# Tuning a minibinder against a bacterial antibiotic biosynthesis monooxygenase

The binder covers a patch of helices and loops on a bacterial antibiotic biosynthesis monooxygenase, where acidic side chains lie among alanines and prolines. The 86-residue minibinder meets this surface with its second and fourth helices.

Target sequence: MIARIWRGTVREADKDIYYEYLQKTGLKEYADTPGNRGVHTLRRIADGKCEFLLLTLWDSWEAIKAFAGPDYEKAVYYPEDDKYLVDRGPKVDHYEVLKS

Starting binder: QLTAEDIKKDPSAFLRDLLRIYERFLRKREELGDEDEEVRRMRRRALRYAKIAHNYYKLYKGSDDIKRASYRRKAYFFESLIAELQ

Modelled complex:
């Protein structure tokens, strides 16, 4: 099992409207992609900003590529992300999930 | 058998079945090697389904920007899959 972690930051004032946007974009597409096992949507507020962390869990690299395309190390963007995201180029990282 | 009608009816279910077929092929190839008759048959089946999926996703004609972008990523994935399986 593979974890794909997406991080993006918005203005604190936009924290709730951006979460609503995530629900109809990334979170919806994760749920619609076979091989996704779930997502934990986290946020942290500091210095007038809200950082989102999407911890997504996947059965395989093929499932991740079916979501993200063959260039899977790049973040997937949605049309209105530029309206909210204050940092240019959210980071995506991948981890092997070990039993705990 | 998966067909062009199956992906039109339910694209997500078609994708789920295709990924299952392809991942089984990858496991069998690792276990038995490229020259095994079952592996060769599974490769041809995966290629056929990948071509059906590629054609479907690359031809999106709707107006939904989110869906268009998603289909484009999937089309790109299946293009790379076809190149590997040929």
């Amino acid at each position: 099992m593979i974890a794909r972690i997406w991080r993006g930051t918005v203005r604190e004032a936009d924290k709730d409207i951006y979460y609503e946007y995530l629900q109809k974009t990334g979170l919806k597409e994760y749920a619609d992609t076979p091989g996704n096992r779930g997502v934990h949507t986290l946020r942290r507020i500091a210095d007038g900003k809200c950082e989102f962390l999407l911890l997504t869990l996947w059965d395989s690299w093929e499932a991740i590529k079916a979501f993200a395309g063959p260039d899977y190390e790049k973040a997937v963007y949605y049309p209105e992300d530029d309206k909210y995201l204050v940092d240019r180029g959210p980071k995506v990282d991948h981890y092997e999930v070990l039993k705990s | 058998q998966l067909t062009a009608e199956d992906i039109k009816k339910d694209p997500s279910a078609f994708l789920r079945d295709l990924l299952r077929i392809y991942e089984r092929f990858l496991r069998k190839r690792e276990e038995l090697g490229d020259e095994d008759e079952e592996v060769r048959r599974m490769r041809r089946r995966a290629l056929r389904y990948a071509k059906i999926a590629h054609n479907y996703y690359k031809l999106y004609k709707g107006s939904d920007d989110i869906k268009r972008a998603s289909y484009r990523r999937k089309a790109y994935f299946f293009e790379s899959l076809i190149a590997e399986l040929q």

All structures and outcomes here come from computer modelling, with nothing measured in a laboratory. Each mutant is made from the current lead, the best binder so far, and compared with it.

## 1. L15I

Binder L15, in helix 2, touches target P34 and A66. What does isoleucine do here?

Prediction: The mutation is expected to be harmless, and the lead is unchanged. I15 keeps P34 but loses A66, which suggests some tolerance for a similarly sized hydrophobic residue.

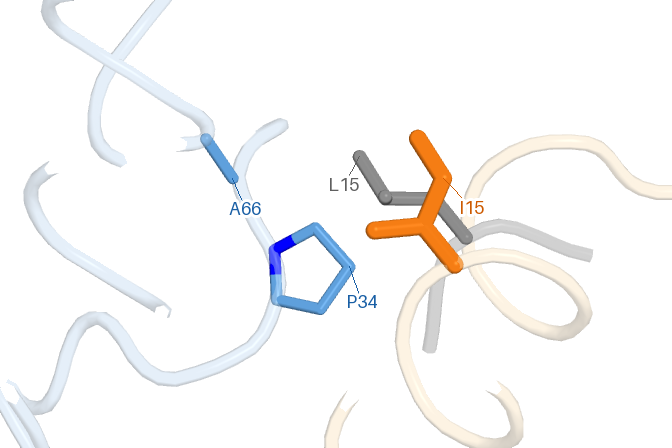
L15I beside target P34 and A66, with the old side chain gray, the new one orange and target residues blue. Each close-up shows one of several predicted models, with close polar atoms joined by dashes; the text follows the consensus of the predictions, so the two can differ.

## 2. Y22K

Binder Y22, in helix 2, rests against target E62. How does lysine compare?

Prediction: The modelled interaction gets weaker. K22 hardly reaches E62 and the binder shifts, so the broad ring probably offers support that a flexible, charged chain cannot.

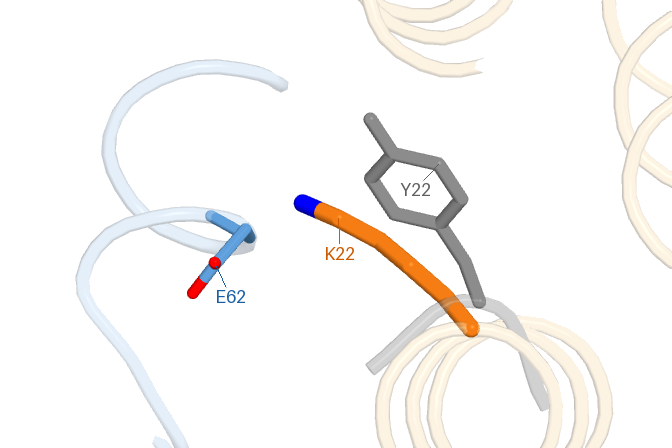
Y22K near target E62, with the two binders superimposed.

## 3. S12K

Binder S12, in helix 2, hydrogen-bonds to the backbone of target D32. What happens with lysine?

Prediction: This mutant is predicted to bind more tightly and becomes the current lead. K12 bonds to the backbone of target A31 and lies against D32 and P34. Its length likely lets it cover more of this surface.

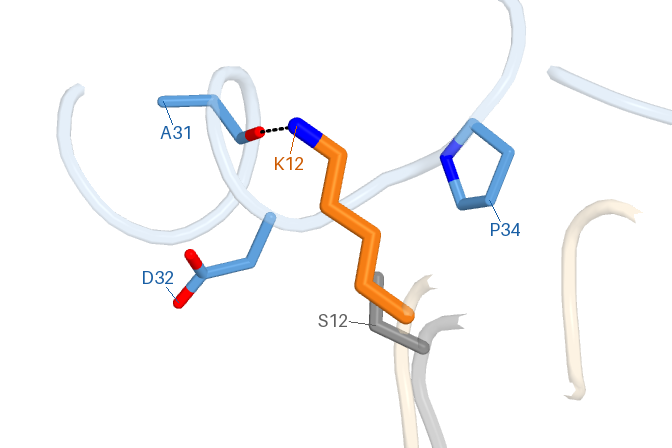
S12K beside target A31, D32 and P34.

## 4. L15Y

In the current lead, binder L15 touches only target P34. What if it becomes tyrosine?

Prediction: The modelled interaction gets much weaker. Y15 hydrogen-bonds to the backbone of target A66, but the binder sits differently, perhaps because the ring is too bulky for the original arrangement.

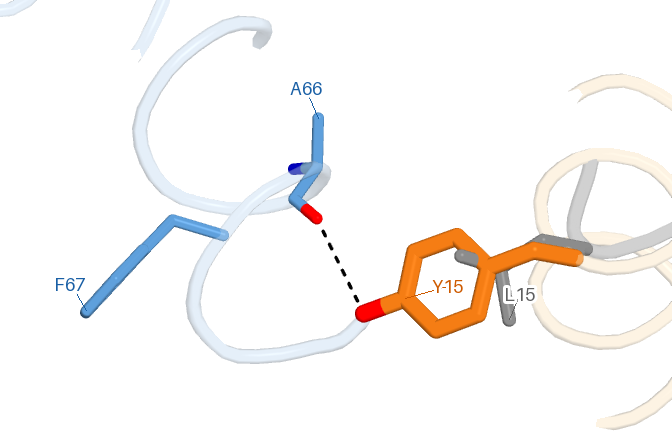
L15Y near target A66 and F67, with the two binders superimposed.

## 5. F77H

Binder F77, in helix 4, lies against target K65 and A66. How does histidine fare?

Prediction: It underperforms in silico. H77 keeps both contacts, while binder L19 loses target A66. A smaller, more polar ring may suit this alanine-containing surface less well.

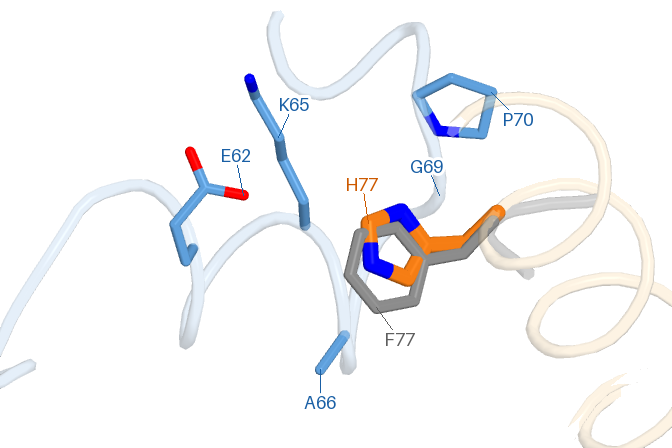
F77H with target E62, K65, A66, G69 and P70.

## 6. R73G

Binder R73, in helix 4, forms a salt bridge with target E29, hydrogen-bonds to the F67 backbone and touches A68 and V76. What follows from a change to glycine?

Prediction: Computed binding drops sharply. No reliable placement of the binder emerges, so new contacts cannot be read. Glycine removes the whole side chain and may also loosen the helix.

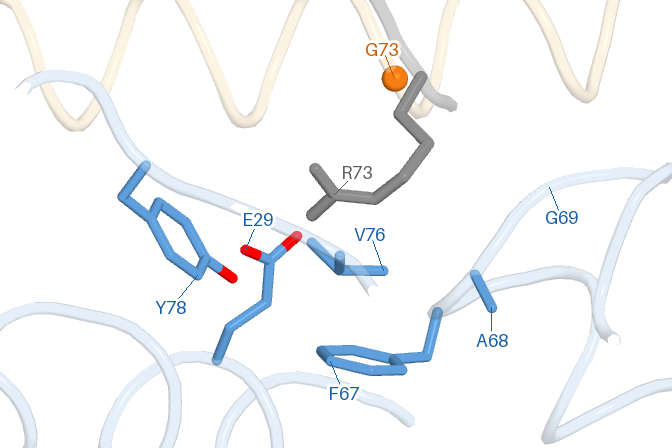
R73G with target residues including E29, F67, A68 and V76.

## 7. R73L

What if binder R73, with its links to target E29, F67, A68 and V76, becomes leucine?

Prediction: The mutation is predicted to diminish binding. Of those partners, L73 retains only V76. Leucine offers some hydrophobic contact, but the missing salt bridge and hydrogen bond probably account for the loss.

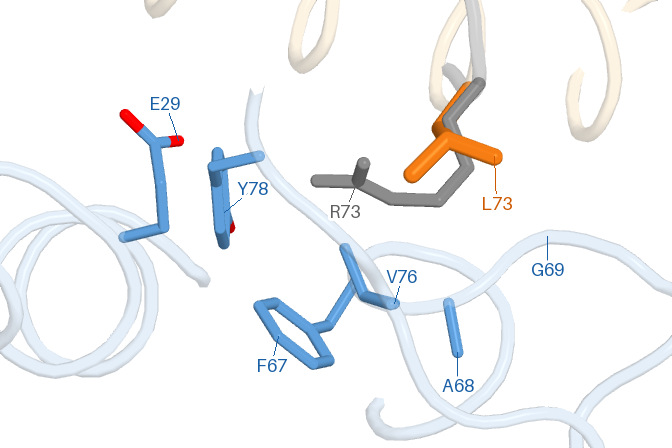
R73L near target E29, F67, A68 and V76.

## 8. F77E

How does glutamate do in place of binder F77, against target K65 and A66?

Prediction: It is expected to be very harmful, and the modelled complex is too uncertain to show contacts. Despite the nearby lysine, a charged group is probably a poor substitute for a nonpolar ring.

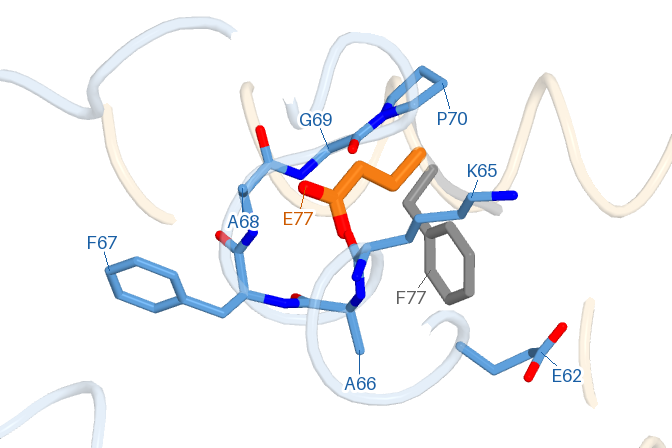
F77E overlaid on the lead's pose, near target E62, K65 and A66.

## 9. F77L

And what if leucine replaces binder F77 beside target K65 and A66?

Prediction: This mutant is predicted to bind far more weakly. L77 touches target A66 and G69 but leaves K65, and binder L19 loses A66. Since histidine costs less, a flat aromatic shape seems to matter beyond hydrophobicity.

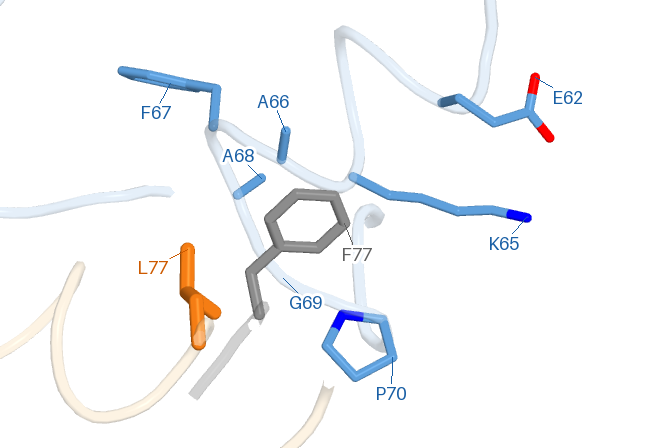
F77L with target residues including K65, A66 and G69.

## 10. L19F

Binder L19, in helix 2, contacts target E62 and A66. What is the effect of phenylalanine?

Prediction: The modelled interaction weakens. F19 keeps both partners, but other contacts rearrange, with binder R16 losing target P34 and binder F77 gaining E62. The larger ring may disturb the surrounding fit.

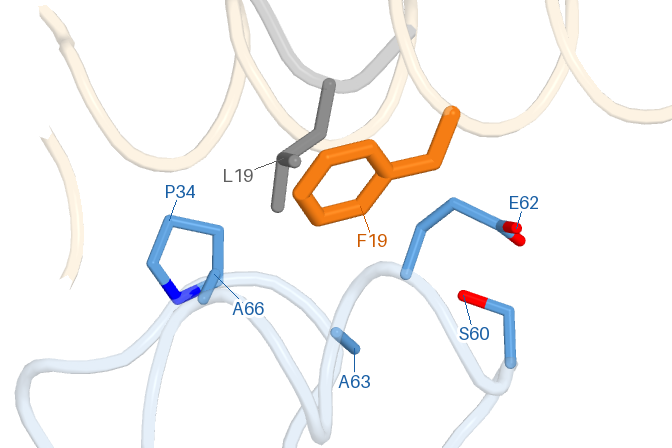
L19F among target P34, S60, E62, A63 and A66.

## 11. K12L

Binder K12 bonds to the backbone of target A31 and touches D32 and P34. How does leucine compare?

Prediction: It underperforms by a wide margin in silico. L12 keeps only D32. Its shorter side chain cannot donate a hydrogen bond, which likely explains much of the drop.

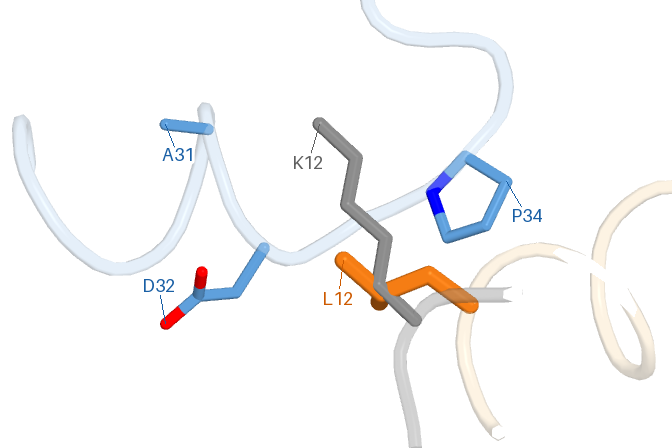
K12L beside target A31, D32 and P34.

## 12. I21F

Binder I21, in helix 2, has no consistent contact with the target. What does phenylalanine do there?

Prediction: The mutation is predicted to boost binding and joins S12K in the current lead. F21 makes no lasting target contact either. Binder Y76 regains target P70 while some other contacts disappear, leaving the gain unexplained.

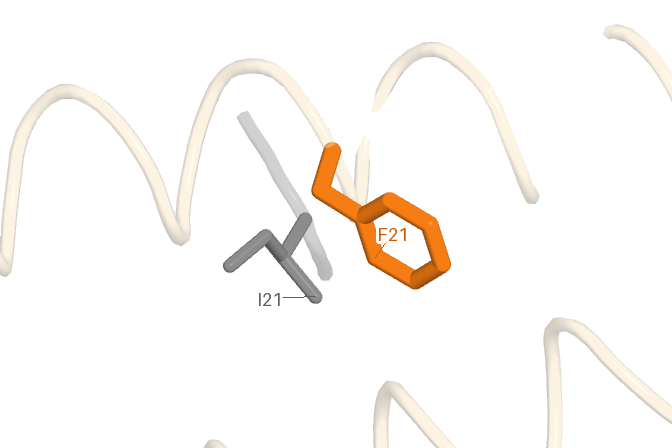
I21F, with no target residue near enough to draw.

## 13. Y76D

Binder Y76, in helix 4, leans on P70 in a target loop. What happens with aspartate?

Prediction: The modelled interaction gets stronger, so Y76D is carried forward. D76 still touches P70, and the contacts give no clear reason for the improvement.

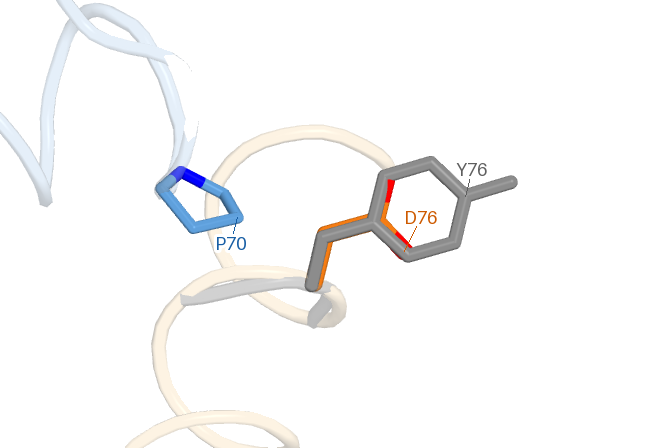
Y76D beside target P70.

## 14. R73Q

How does glutamine fare in place of binder R73, which engages target E29, F67, A68 and V76?

Prediction: Binding is predicted to be far weaker. Q73 loses E29 and only grazes F67, A68, G69 and V76, while binder K12 loses its bond to target A31. Polarity without arginine's reach and charge appears insufficient.

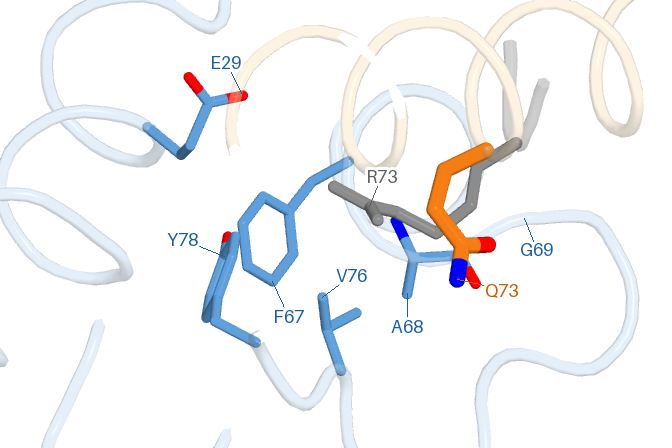
R73Q near target E29, F67, A68, G69 and V76.

## 15. K12R

What if arginine replaces binder K12 against target A31, D32 and P34?

Prediction: Computed binding holds about level, and the lead keeps lysine. R12 bonds to the A31 and D32 backbones and touches P34, so either long, positive side chain seems to serve.

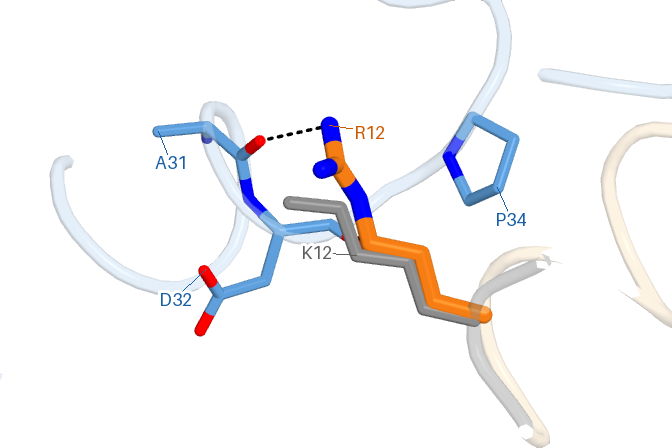
K12R beside target A31, D32 and P34.

## 16. L26K

Binder L26, in helix 2, touches target E62. What comes of putting lysine there?

Prediction: The mutant roughly ties in silico, and leucine stays. K26 forms a salt bridge with E62, but binder K12 and E23 lose their hydrogen bonds to target A31 and S60, respectively. These changes may cancel out.

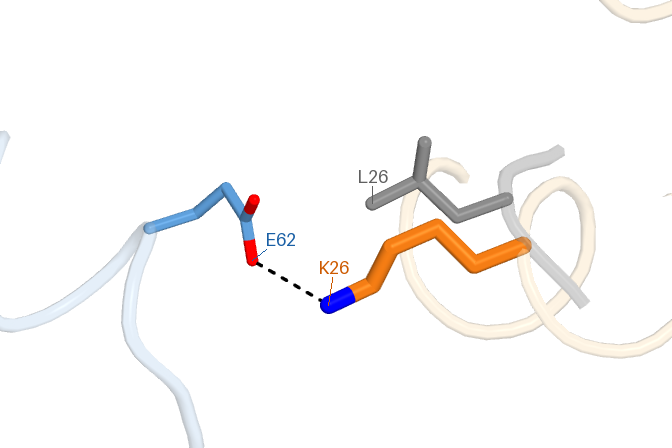
L26K beside target E62.

## 17. S70A

Binder S70, in helix 4, hydrogen-bonds to target E29. How does alanine compare?

Prediction: The mutation is predicted to be harmless but is not kept. A70 scarcely contacts E29, suggesting that the serine's bond adds little.

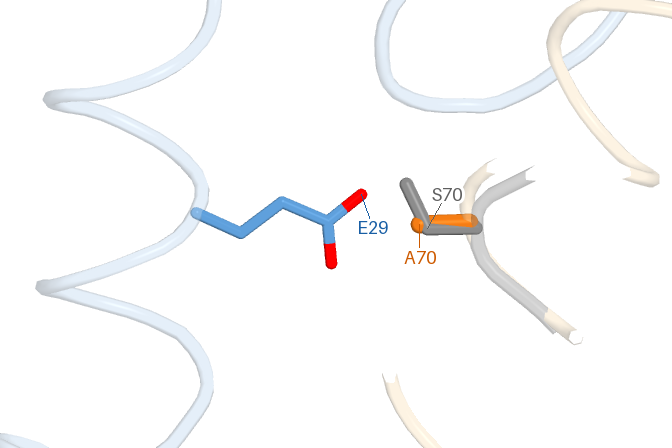
S70A beside target E29.

## What does this target want from a binder?

The best design overall is S12K+I21F+Y76D, which is predicted to bind far more tightly than the start.

Final binder: QLTAEDIKKDPKAFLRDLLRFYERFLRKREELGDEDEEVRRMRRRALRYAKIAHNYYKLYKGSDDIKRASYRRKADFFESLIAELQ

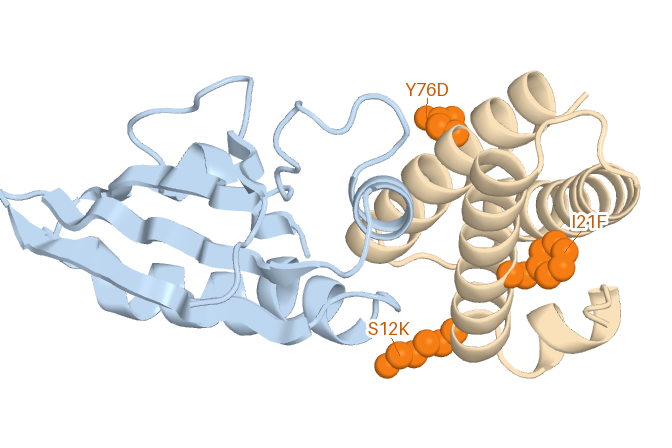
The final complex, with the target pale blue, the binder pale orange and the mutated side chains as orange spheres.

On binder helix 4, the predictions favor arginine at 73, linking target E29 to the F67 backbone, and phenylalanine at 77, over target K65 and A66. On helix 2, they favor lysine or arginine at 12 to reach the target backbone at A31, leucine or isoleucine at 15, leucine at 19 and tyrosine at 22. Binder F21 and D76 also help in silico, for reasons the contacts do not reveal, while position 26 tolerates lysine and 70 tolerates alanine.

The predictions argue against bulky rings at binder positions 15 and 19, leucine at 12, shorter uncharged residues at 73, and polar or nonaromatic replacements at 77. Opposite charge alone is a poor guide, as lysine near target E62 brings no predicted gain at 26 and a loss at 22.